# Designing a minibinder against a bacterial phosphoribohydrolase

The target, cytokinin riboside 5'-monophosphate phosphoribohydrolase: MKRLAIYCGSATPADPLYIDTARAIGATLAQRGIGVVYGGGRLGLMGAVADGALAAGGAVIGVIPQALVDAEVAHRGLTELHVVDGMHSRKAAFTDLSDGFVTIPGGTGTMDELWEALSWAQLGYHAKPVGLLNTAGYYDHLIAFWEKMGEVGFLRPQHRDLLIVGDTLDGLLDGMAAHVPTQPIVRMSHSDL

The starting binder, 63 residues long: MVLGGFNMKEINKVLTEEEFKAFLKFLKEKYEKGDITPFESPPPGFHESPEFQKLLKEFRERQ

The two are predicted to dock like this:
């Protein structure tokens, strides 16, 4: 894997664990020679991942809508900044620039990105691994719900492995590298999006 | 649409943060009028090219 999209929150939780872990994730990716693709912002866990990667000498590519640049939240220290006109173009660029996706702690915007990546993999828009890093159990309830989808029958048996879960970054990256694409429900093209 | 891909080391040499924000608005207006086409992944040194420098000069004259 040459580049990974990192989905995470822009907030700063009171517990320093989340910021400290995000920074360490960025540094570890850089040390492995894995480029970071992310939302381009400087705040919260987003900024921490970028700062950690840059401090370790890694490449960081941000993709940011112009409106967020106007709001002065863009990270100026990035290797490369791609400015797009909206959220649709931003999400498409994440997919096009990345060999896989890693979700670390975040809120509703992070969940939107995660569920889209899973939905697109299920529909066949991409065949890239979708990873979830379960920092300190943050995603325990999400993982339980994912399992419930399979139990009830809303998630086909061949798609239960689309979400790759790790408790450590190294374990997650190993699972993502070993990932075999599953058969999609339908064939779709970028024009159908 | 992509307004542009920017090598931030090169951009930071020629534009402050406030100037970069204004420059993006200037580029968007030119794209909407059809005066230029978007550049997505410029090669190294593109931001010193005659094409880019012409845009930068025009931008600064409007400031």
């Amino acid at each position: 894997m040459k580049r990974l999209a990192i989905y995470c929150g822009s907030a700063t939780p009171a517990d320093p664990l989340y910021i400290d872990t995000a920074r360490a994730i960025g540094a570890t990716l850089a040390q492995r020679g894995i480029g970071v693709v992310y939302g381009g912002g400087r705040l919260g866990l987003m900024g921490a991942v970028a700062d950690g990667a840059l401090a370790a000498g890694g490449a960081v590519i941000g993709v940011i809508p112009q409106a967020l640049v106007d709001a002065e939240v863009a990270h100026r220290g990035l290797t490369e900044l791609h400015v797009v006109d909206g959220m649709h173009s931003r999400k498409a660029a994440f997919t096009d620039l990345s060999d896989g996706f890693v979700t670390i702690p975040g809120g509703t915007g992070t969940m939107d990105e995660l569920w889209e990546a899973l939905s697109w993999a299920q529909l066949g828009y991409h065949a890239k691994p979708v990873g979830l890093l379960n920092t300190a159990g943050y995603y325990d309830h999400l993982i339980a719900f994912w399992e419930k989808m399979g139990e009830v029958g809303f998630l086909r048996p061949q798609h239960r492995d689309l979400l790759i879960v790790g408790d450590t970054l190294d374990g997650l990256l190993d699972g993502m590298a070993a990932h075999v694409p599953t058969q999609p429900i339908v064939r779709m093209s970028h024009s159908d999006l | 649409m992509v307004l542009g891909g920017f090598n931030m080391k090169e951009i930071n040499k020629v534009l402050t943060e406030e100037e970069f924000k204004a420059f993006l608005k200037f580029l968007k207006e030119k794209y909407e009028k059809g005066d230029i086409t978007p550049f997505e992944s410029p090669p190294p040194g593109f931001h010193e090219s005659p094409e880019f420098q012409k845009l930068l000069k025009e931008f600064r004259e409007r400031q």

The site centers on a target strand, E80 to V84, flanked by loops carrying R76 and D85 and by a helix carrying V69 and D70. The binder pairs its own strand with the target's and sets two helices alongside.

Every structure and outcome here is a computer prediction, untested by experiment. Each candidate adds mutations to the running best, initially the starting binder, and is compared with it.

## The binder's strand and neighboring helices

What does V2→I/L3→E/T16→L do?

Result: It is strongly disfavored by the calculation, and no reliable pose emerges. Binder L3 originally lies against target Q66 and V83, while V2 and T16 only graze the target. A charge beside nonpolar V83 may be costly, though the three mutations cannot be separated.

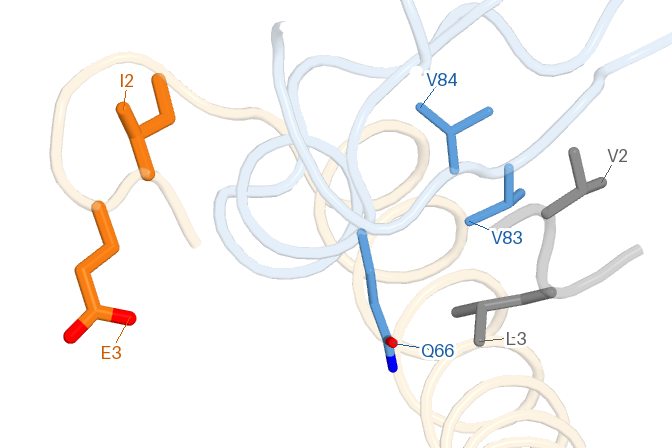
Binder L3→E/V2→I overlaid on the earlier pose near target Q66, V83 and V84, with old side chains gray, new ones orange and target residues blue. Only one of the repeated predictions is pictured each time, with dashes for its possible hydrogen bonds; a bond that most other predictions lack is treated as absent in the text.

How does F20→M/L24→Y fare?

Result: The calculation disfavors it and leaves the binding pose uncertain. In the running best, binder F20 rests on target L81, and L24 fits against target Q66, V69 and V83. Flexible methionine and bulky tyrosine may match this largely nonpolar surface less well.

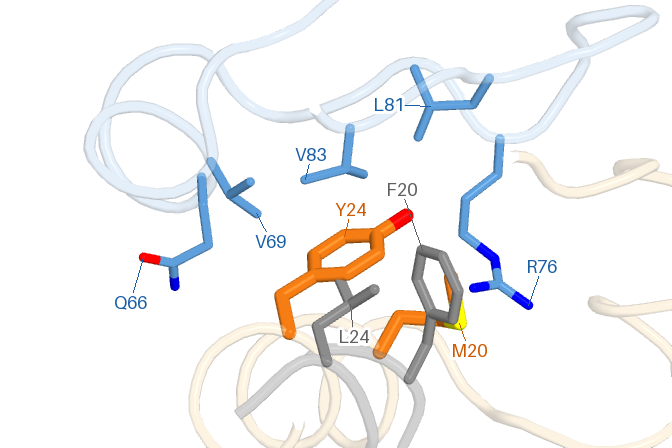
Binder L24→Y/F20→M with target Q66, V69, R76, L81 and V83.

What follows from F6→Q/E17→Y/E18→H?

Result: This candidate is heavily disfavored, with no dependable placement. Binder E17 and E18 no longer put negative charge near target E72, but E17's salt bridge to target R42 is given up. The binder also trades the F6 ring, which covers target V83, for a polar amide, a plausible cost.

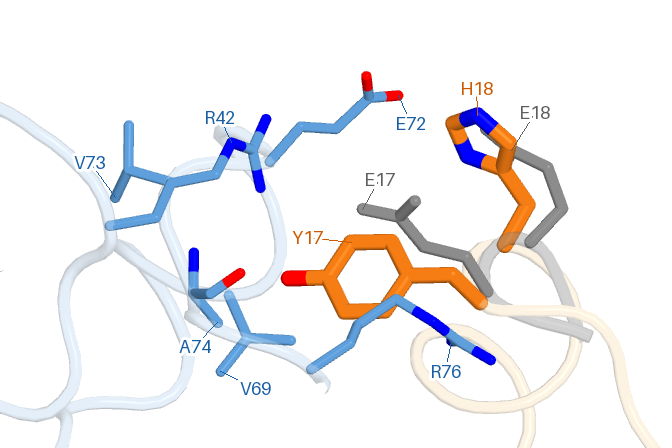
Binder E17→Y/E18→H overlaid on the earlier pose near target R42, E72 and R76.

What happens with N12→Q/L24→W/K25→Q?

Result: The calculation strongly disfavors it and cannot settle on a pose. Binder N12 originally hydrogen-bonds to target R76, while K25 only brushes target Q66 and D70. Tryptophan may be too large for leucine's place against target V69 and V83, although it is not tested alone.

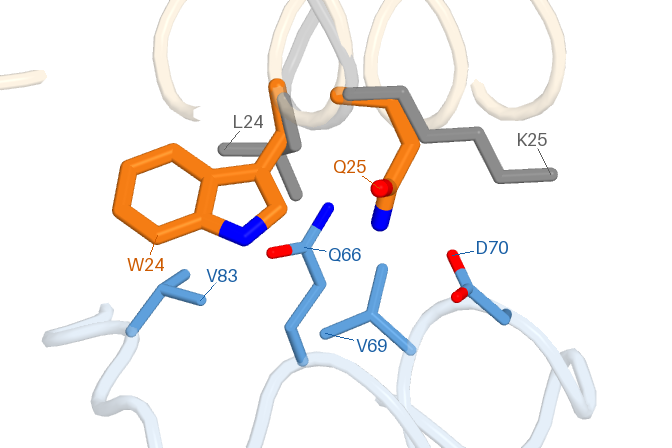
Binder L24→W/K25→Q overlaid on the earlier pose near target Q66, V69, D70 and V83.

How is M1→Q/L15→N/E18→Y judged?

Result: It is sharply disfavored, and its position on the target is unresolved. Binder M1 bonds to target D85 and S89 through its backbone, which glutamine also has, and L15 only skims target R76. These contacts do not explain so large a loss.

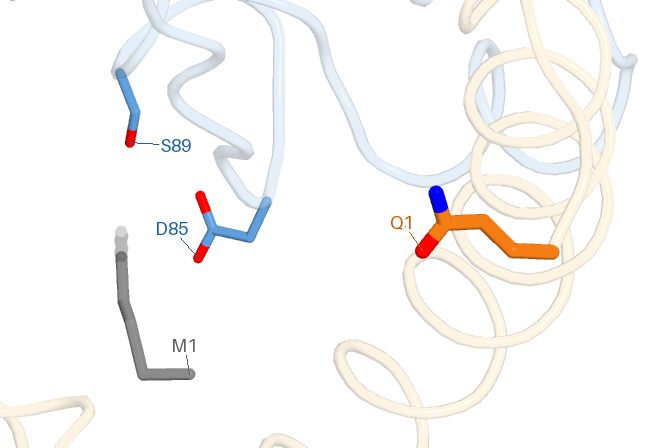
Binder M1→Q overlaid on the earlier pose near target D85 and S89.

## Along the paired strands

What does G4→F/G5→S do?

Result: It is strongly favored by the calculation and becomes the running best. Binder F4 keeps glycine's backbone bond to target V83 and adds a ring against that side chain, which L3 and F6 stop covering. S5 presses on target H82 and hydrogen-bonds to it, where glycine made only glancing contact. Binder M8 also gains a backbone bond to target T79, extending the pairing.

Replacing flexible glycines probably steadies the strand as well as filling space, but the credit belongs to the pair.

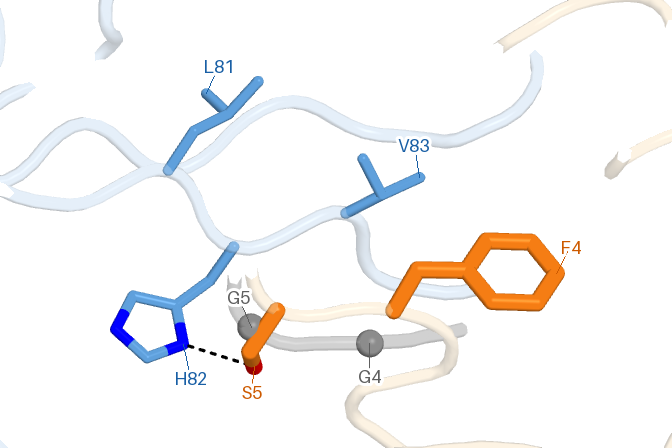
Binder G4→F/G5→S with target L81, H82 and V83.

What comes of L3→F/F6→L/E17→Q?

Result: The calculation disfavors it by a wide margin. Binder F3 adds contact with target Q66 and V83, and L6 keeps the backbone bond to target L81. Q17 loses the salt bridge to target R42 and most of its contact with R76. The pairing survives, so the cost may lie in side-chain fit, including the missing ring at position 6.

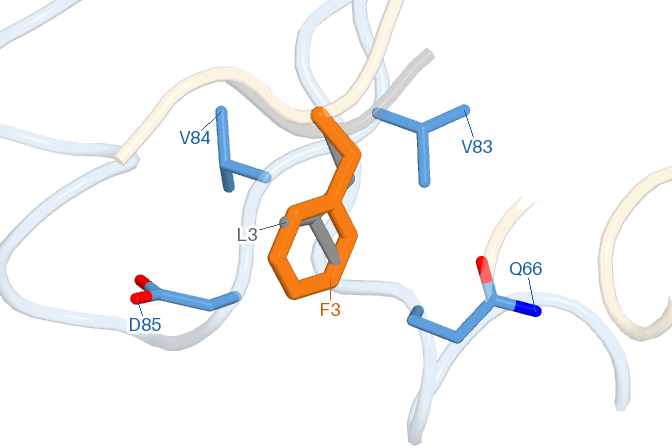
Binder L3→F with target Q66, V83, V84 and D85.

How does L3→Y/S5→V/F46→E compare?

Result: It is neither favored nor disfavored, so the running best stays. Binder Y3 retains contact with target V84 and D85 and reaches Q66. V5 still leans on target H82 without serine's hydrogen bond, suggesting that this bond is dispensable. Binder position 46 has no lasting target contact in either form.

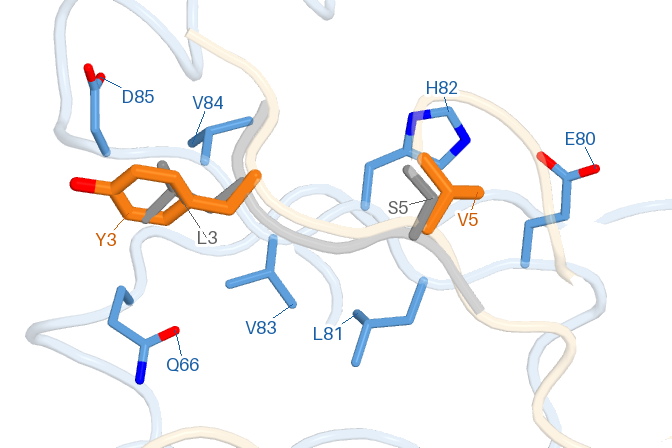
Binder L3→Y/S5→V with target Q66 and E80 through D85.

## Around the target's R76 loop and strand

What is the effect of L15→R/E17→M/F20→I?

Result: This candidate is strongly disfavored and has no trustworthy pose. Binder L15, whose backbone bonds to target R76, becomes a positive residue that might repel it. The binder also gives up E17's salt bridge to target R42 and the F20 ring on target L81. Any of these could contribute.

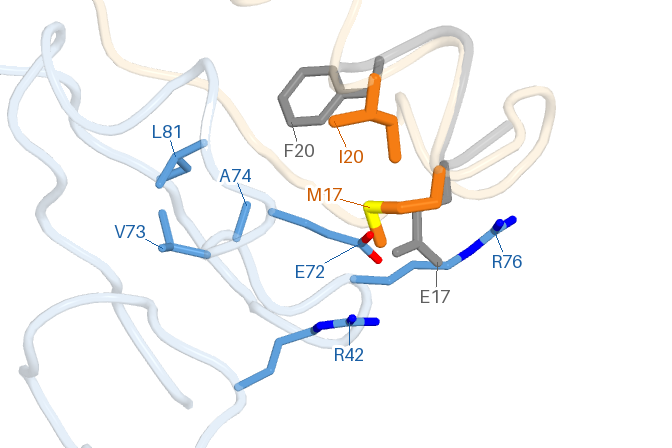
Binder E17→M/F20→I with target R42, E72, R76 and L81.

What about F4→Y/L15→F?

Result: The calculation is indifferent, and neither mutation is kept. Binder Y4 covers target V83 as phenylalanine does and adds a hydrogen bond to target Q66, while F15 preserves the backbone bond to target R76. The ring shared by F4 and Y4 seems to matter more than the hydroxyl.

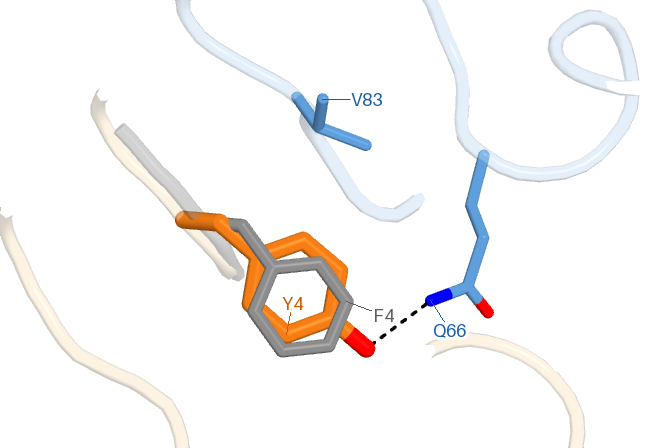
Binder F4→Y with target Q66 and V83.

What does N12→D/E17→Q/K21→E bring?

Result: It comes out about level and is not carried forward. Binder D12 loses asparagine's hydrogen bonds to target R76, but Q17 forms one there in place of the salt bridge to target R42. Binder position 21 touches target V73 with either charge. Losses and gains may cancel, and the R42 bridge appears not to be essential.

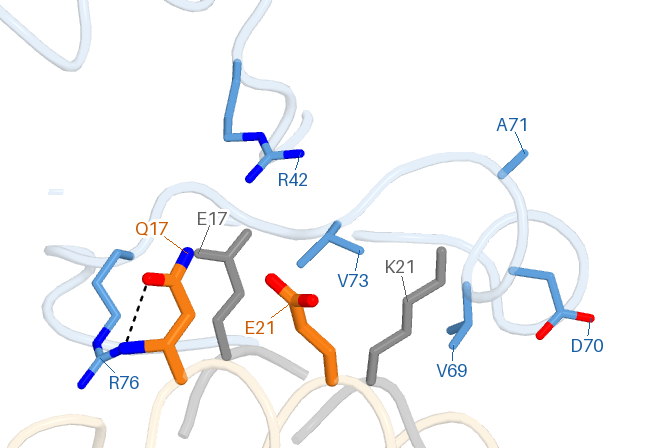
Binder E17→Q/K21→E with target R42, V69, D70, V73 and R76.

How does M1→L/V2→I fare?

Result: The calculation shows no real preference, leaving the running best unchanged. Binder L1 keeps the backbone bonds to target D85 and S89, and I2 touches target A93 where valine touches V84. This end seems to tolerate swaps among nonpolar side chains.

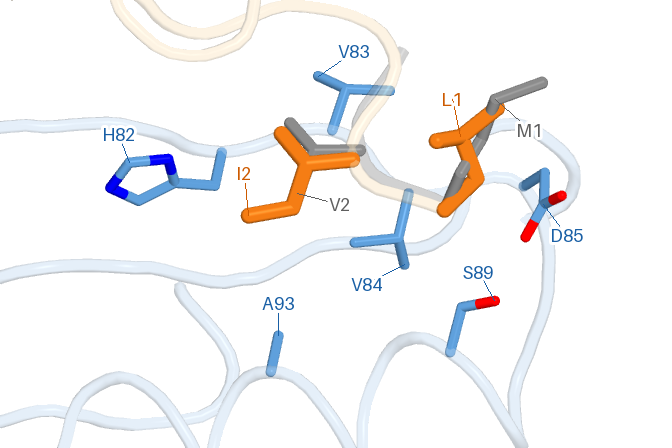
Binder M1→L/V2→I with target V84, D85, S89 and A93.

What follows from N12→R/K13→E/R62→S?

Result: It is favored by the calculation, and all three mutations enter the running best. Binder N12 bonds only to target R76, whereas R12 reaches the backbones of both R76 and L78. Arginine's long, branched tip is well suited to donating hydrogen bonds to backbone carbonyls. Binder K25 gains contact with target D70, while E17's bridge to target R42 and L15's bond to R76 disappear.

Binder positions 13 and 62 make no steady target contact, so R12 is the likeliest contributor, though it is not isolated.

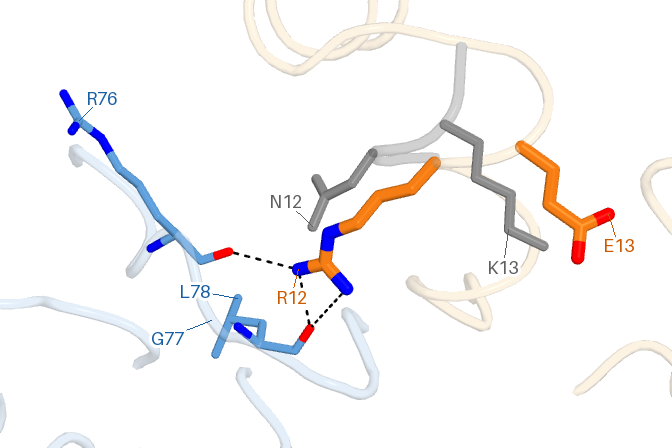
Binder N12→R/K13→E with target R76, G77 and L78.

What happens with R12→K/S41→I?

Result: The calculation strongly disfavors it. Binder K12 holds the backbone of target R76 but no longer reaches L78, and I41 settles against target H82, which serine hardly touches. Binder V2 and F6 lose their packing on target V84 and L81. Lysine may be unable to span the loop as arginine does, or isoleucine may disturb the neighboring strand.

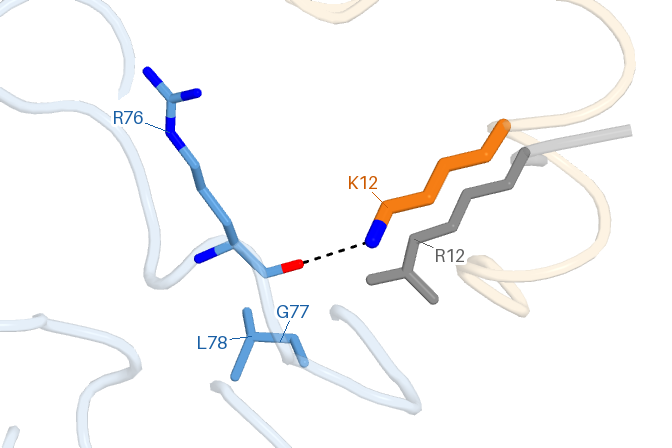
Binder R12→K with target R76, G77 and L78.

## The target's strand and helical flank

How is M1→Q/L24→F judged?

Result: It is disfavored by the calculation. Binder Q1 retains the backbone bonds to target D85 and S89. F24 stays on target V69 but shifts from L81 to V83, while binder K25 and K28 lose touch with target D70 and Q66. The larger ring may displace the helix, consistent with the earlier candidates carrying Y24 or W24, though a cost from Q1 remains possible.

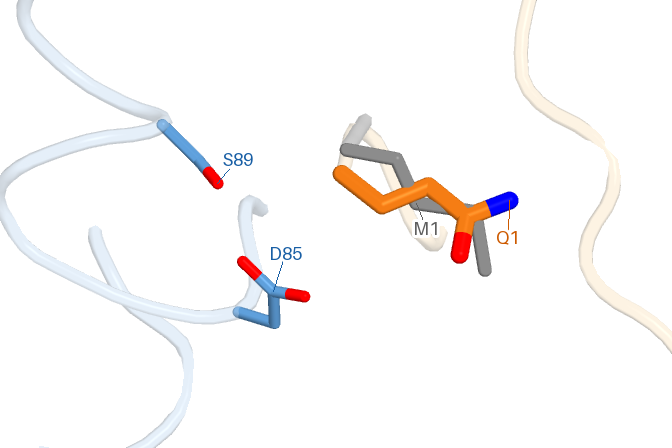
Binder M1→Q with target D85 and S89.

What does F6→L/R12→A/F20→T do?

Result: This candidate is heavily disfavored. Binder L6 keeps its backbone bond to target L81, but neither it nor T20 packs on that leucine as the phenylalanines do. T20 instead hydrogen-bonds to target R76, while A12 has no side-chain donor for the loop's backbone. Uncovering L81 and releasing the loop probably both contribute.

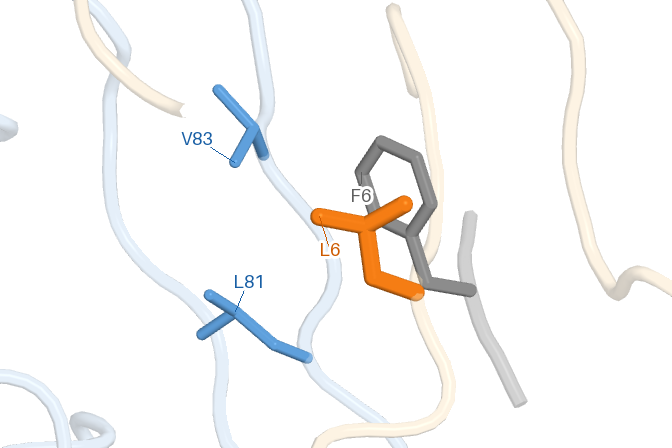
Binder F6→L with target L81 and V83.

What comes of N7→G/K28→H?

Result: The calculation disfavors it. The direct contacts change little: binder position 7 still grazes target T79, and H28 meets target Q66 as lysine does. Elsewhere, binder F6 loses its packing on target L81 and E17 on R76, although K25 gains a salt bridge to target D70. Glycine may loosen the strand, but the cause is uncertain.

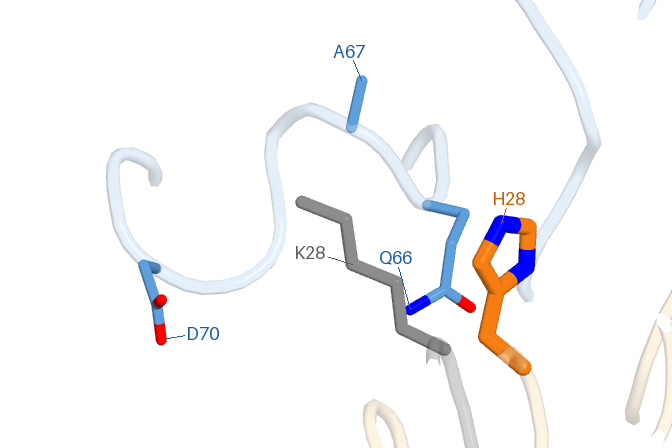
Binder K28→H with target Q66, A67 and D70.

## The whole interface

The best design overall carries G4→F/G5→S/N12→R/K13→E/R62→S. The calculation strongly favors it over the starting binder and models its interface with confidence.

Its sequence: MVLFSFNMKEIREVLTEEEFKAFLKFLKEKYEKGDITPFESPPPGFHESPEFQKLLKEFRESQ

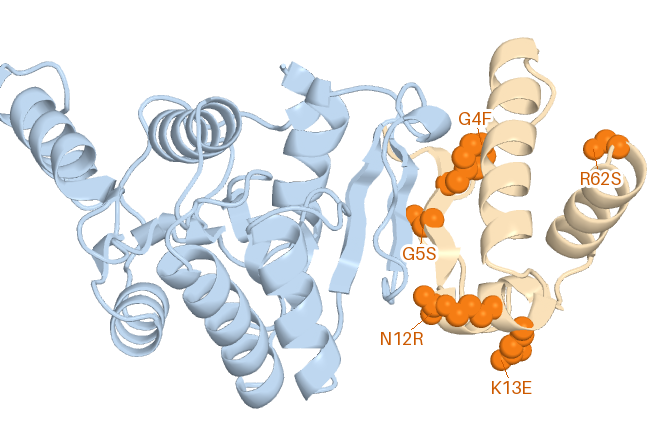
The final complex, with the target pale blue, the binder pale orange and side chains that differ from the start as orange spheres.

## What this target wants from a binder

The predictions favor backbone pairing along target T79 to D85, supplied by binder residues 1 to 8. They favor an aromatic ring at binder position 4 over target V83, together with a small side chain, serine or valine, at position 5 against target H82. Position 3 accepts leucine or tyrosine, and positions 1 and 2 accept similar nonpolar replacements.

Beside the strand, the preferred arrangement covers target L81 with binder F6, M8, F20 and L24, with L24 also meeting target V69. Arginine at binder position 12 bonds to the backbone of target R76 and L78, while binder E17 forms a salt bridge with R76.

The predictions argue against glycines in the binder's strand, aromatic residues at position 24, glutamine at position 1, and replacing F6, F20 or R12. Each warning comes from mutations made in combination, so it is provisional. Extra hydrogen bonds or salt bridges do not reliably improve a candidate, and the favored designs keep the strands paired and the target's nonpolar side chains covered.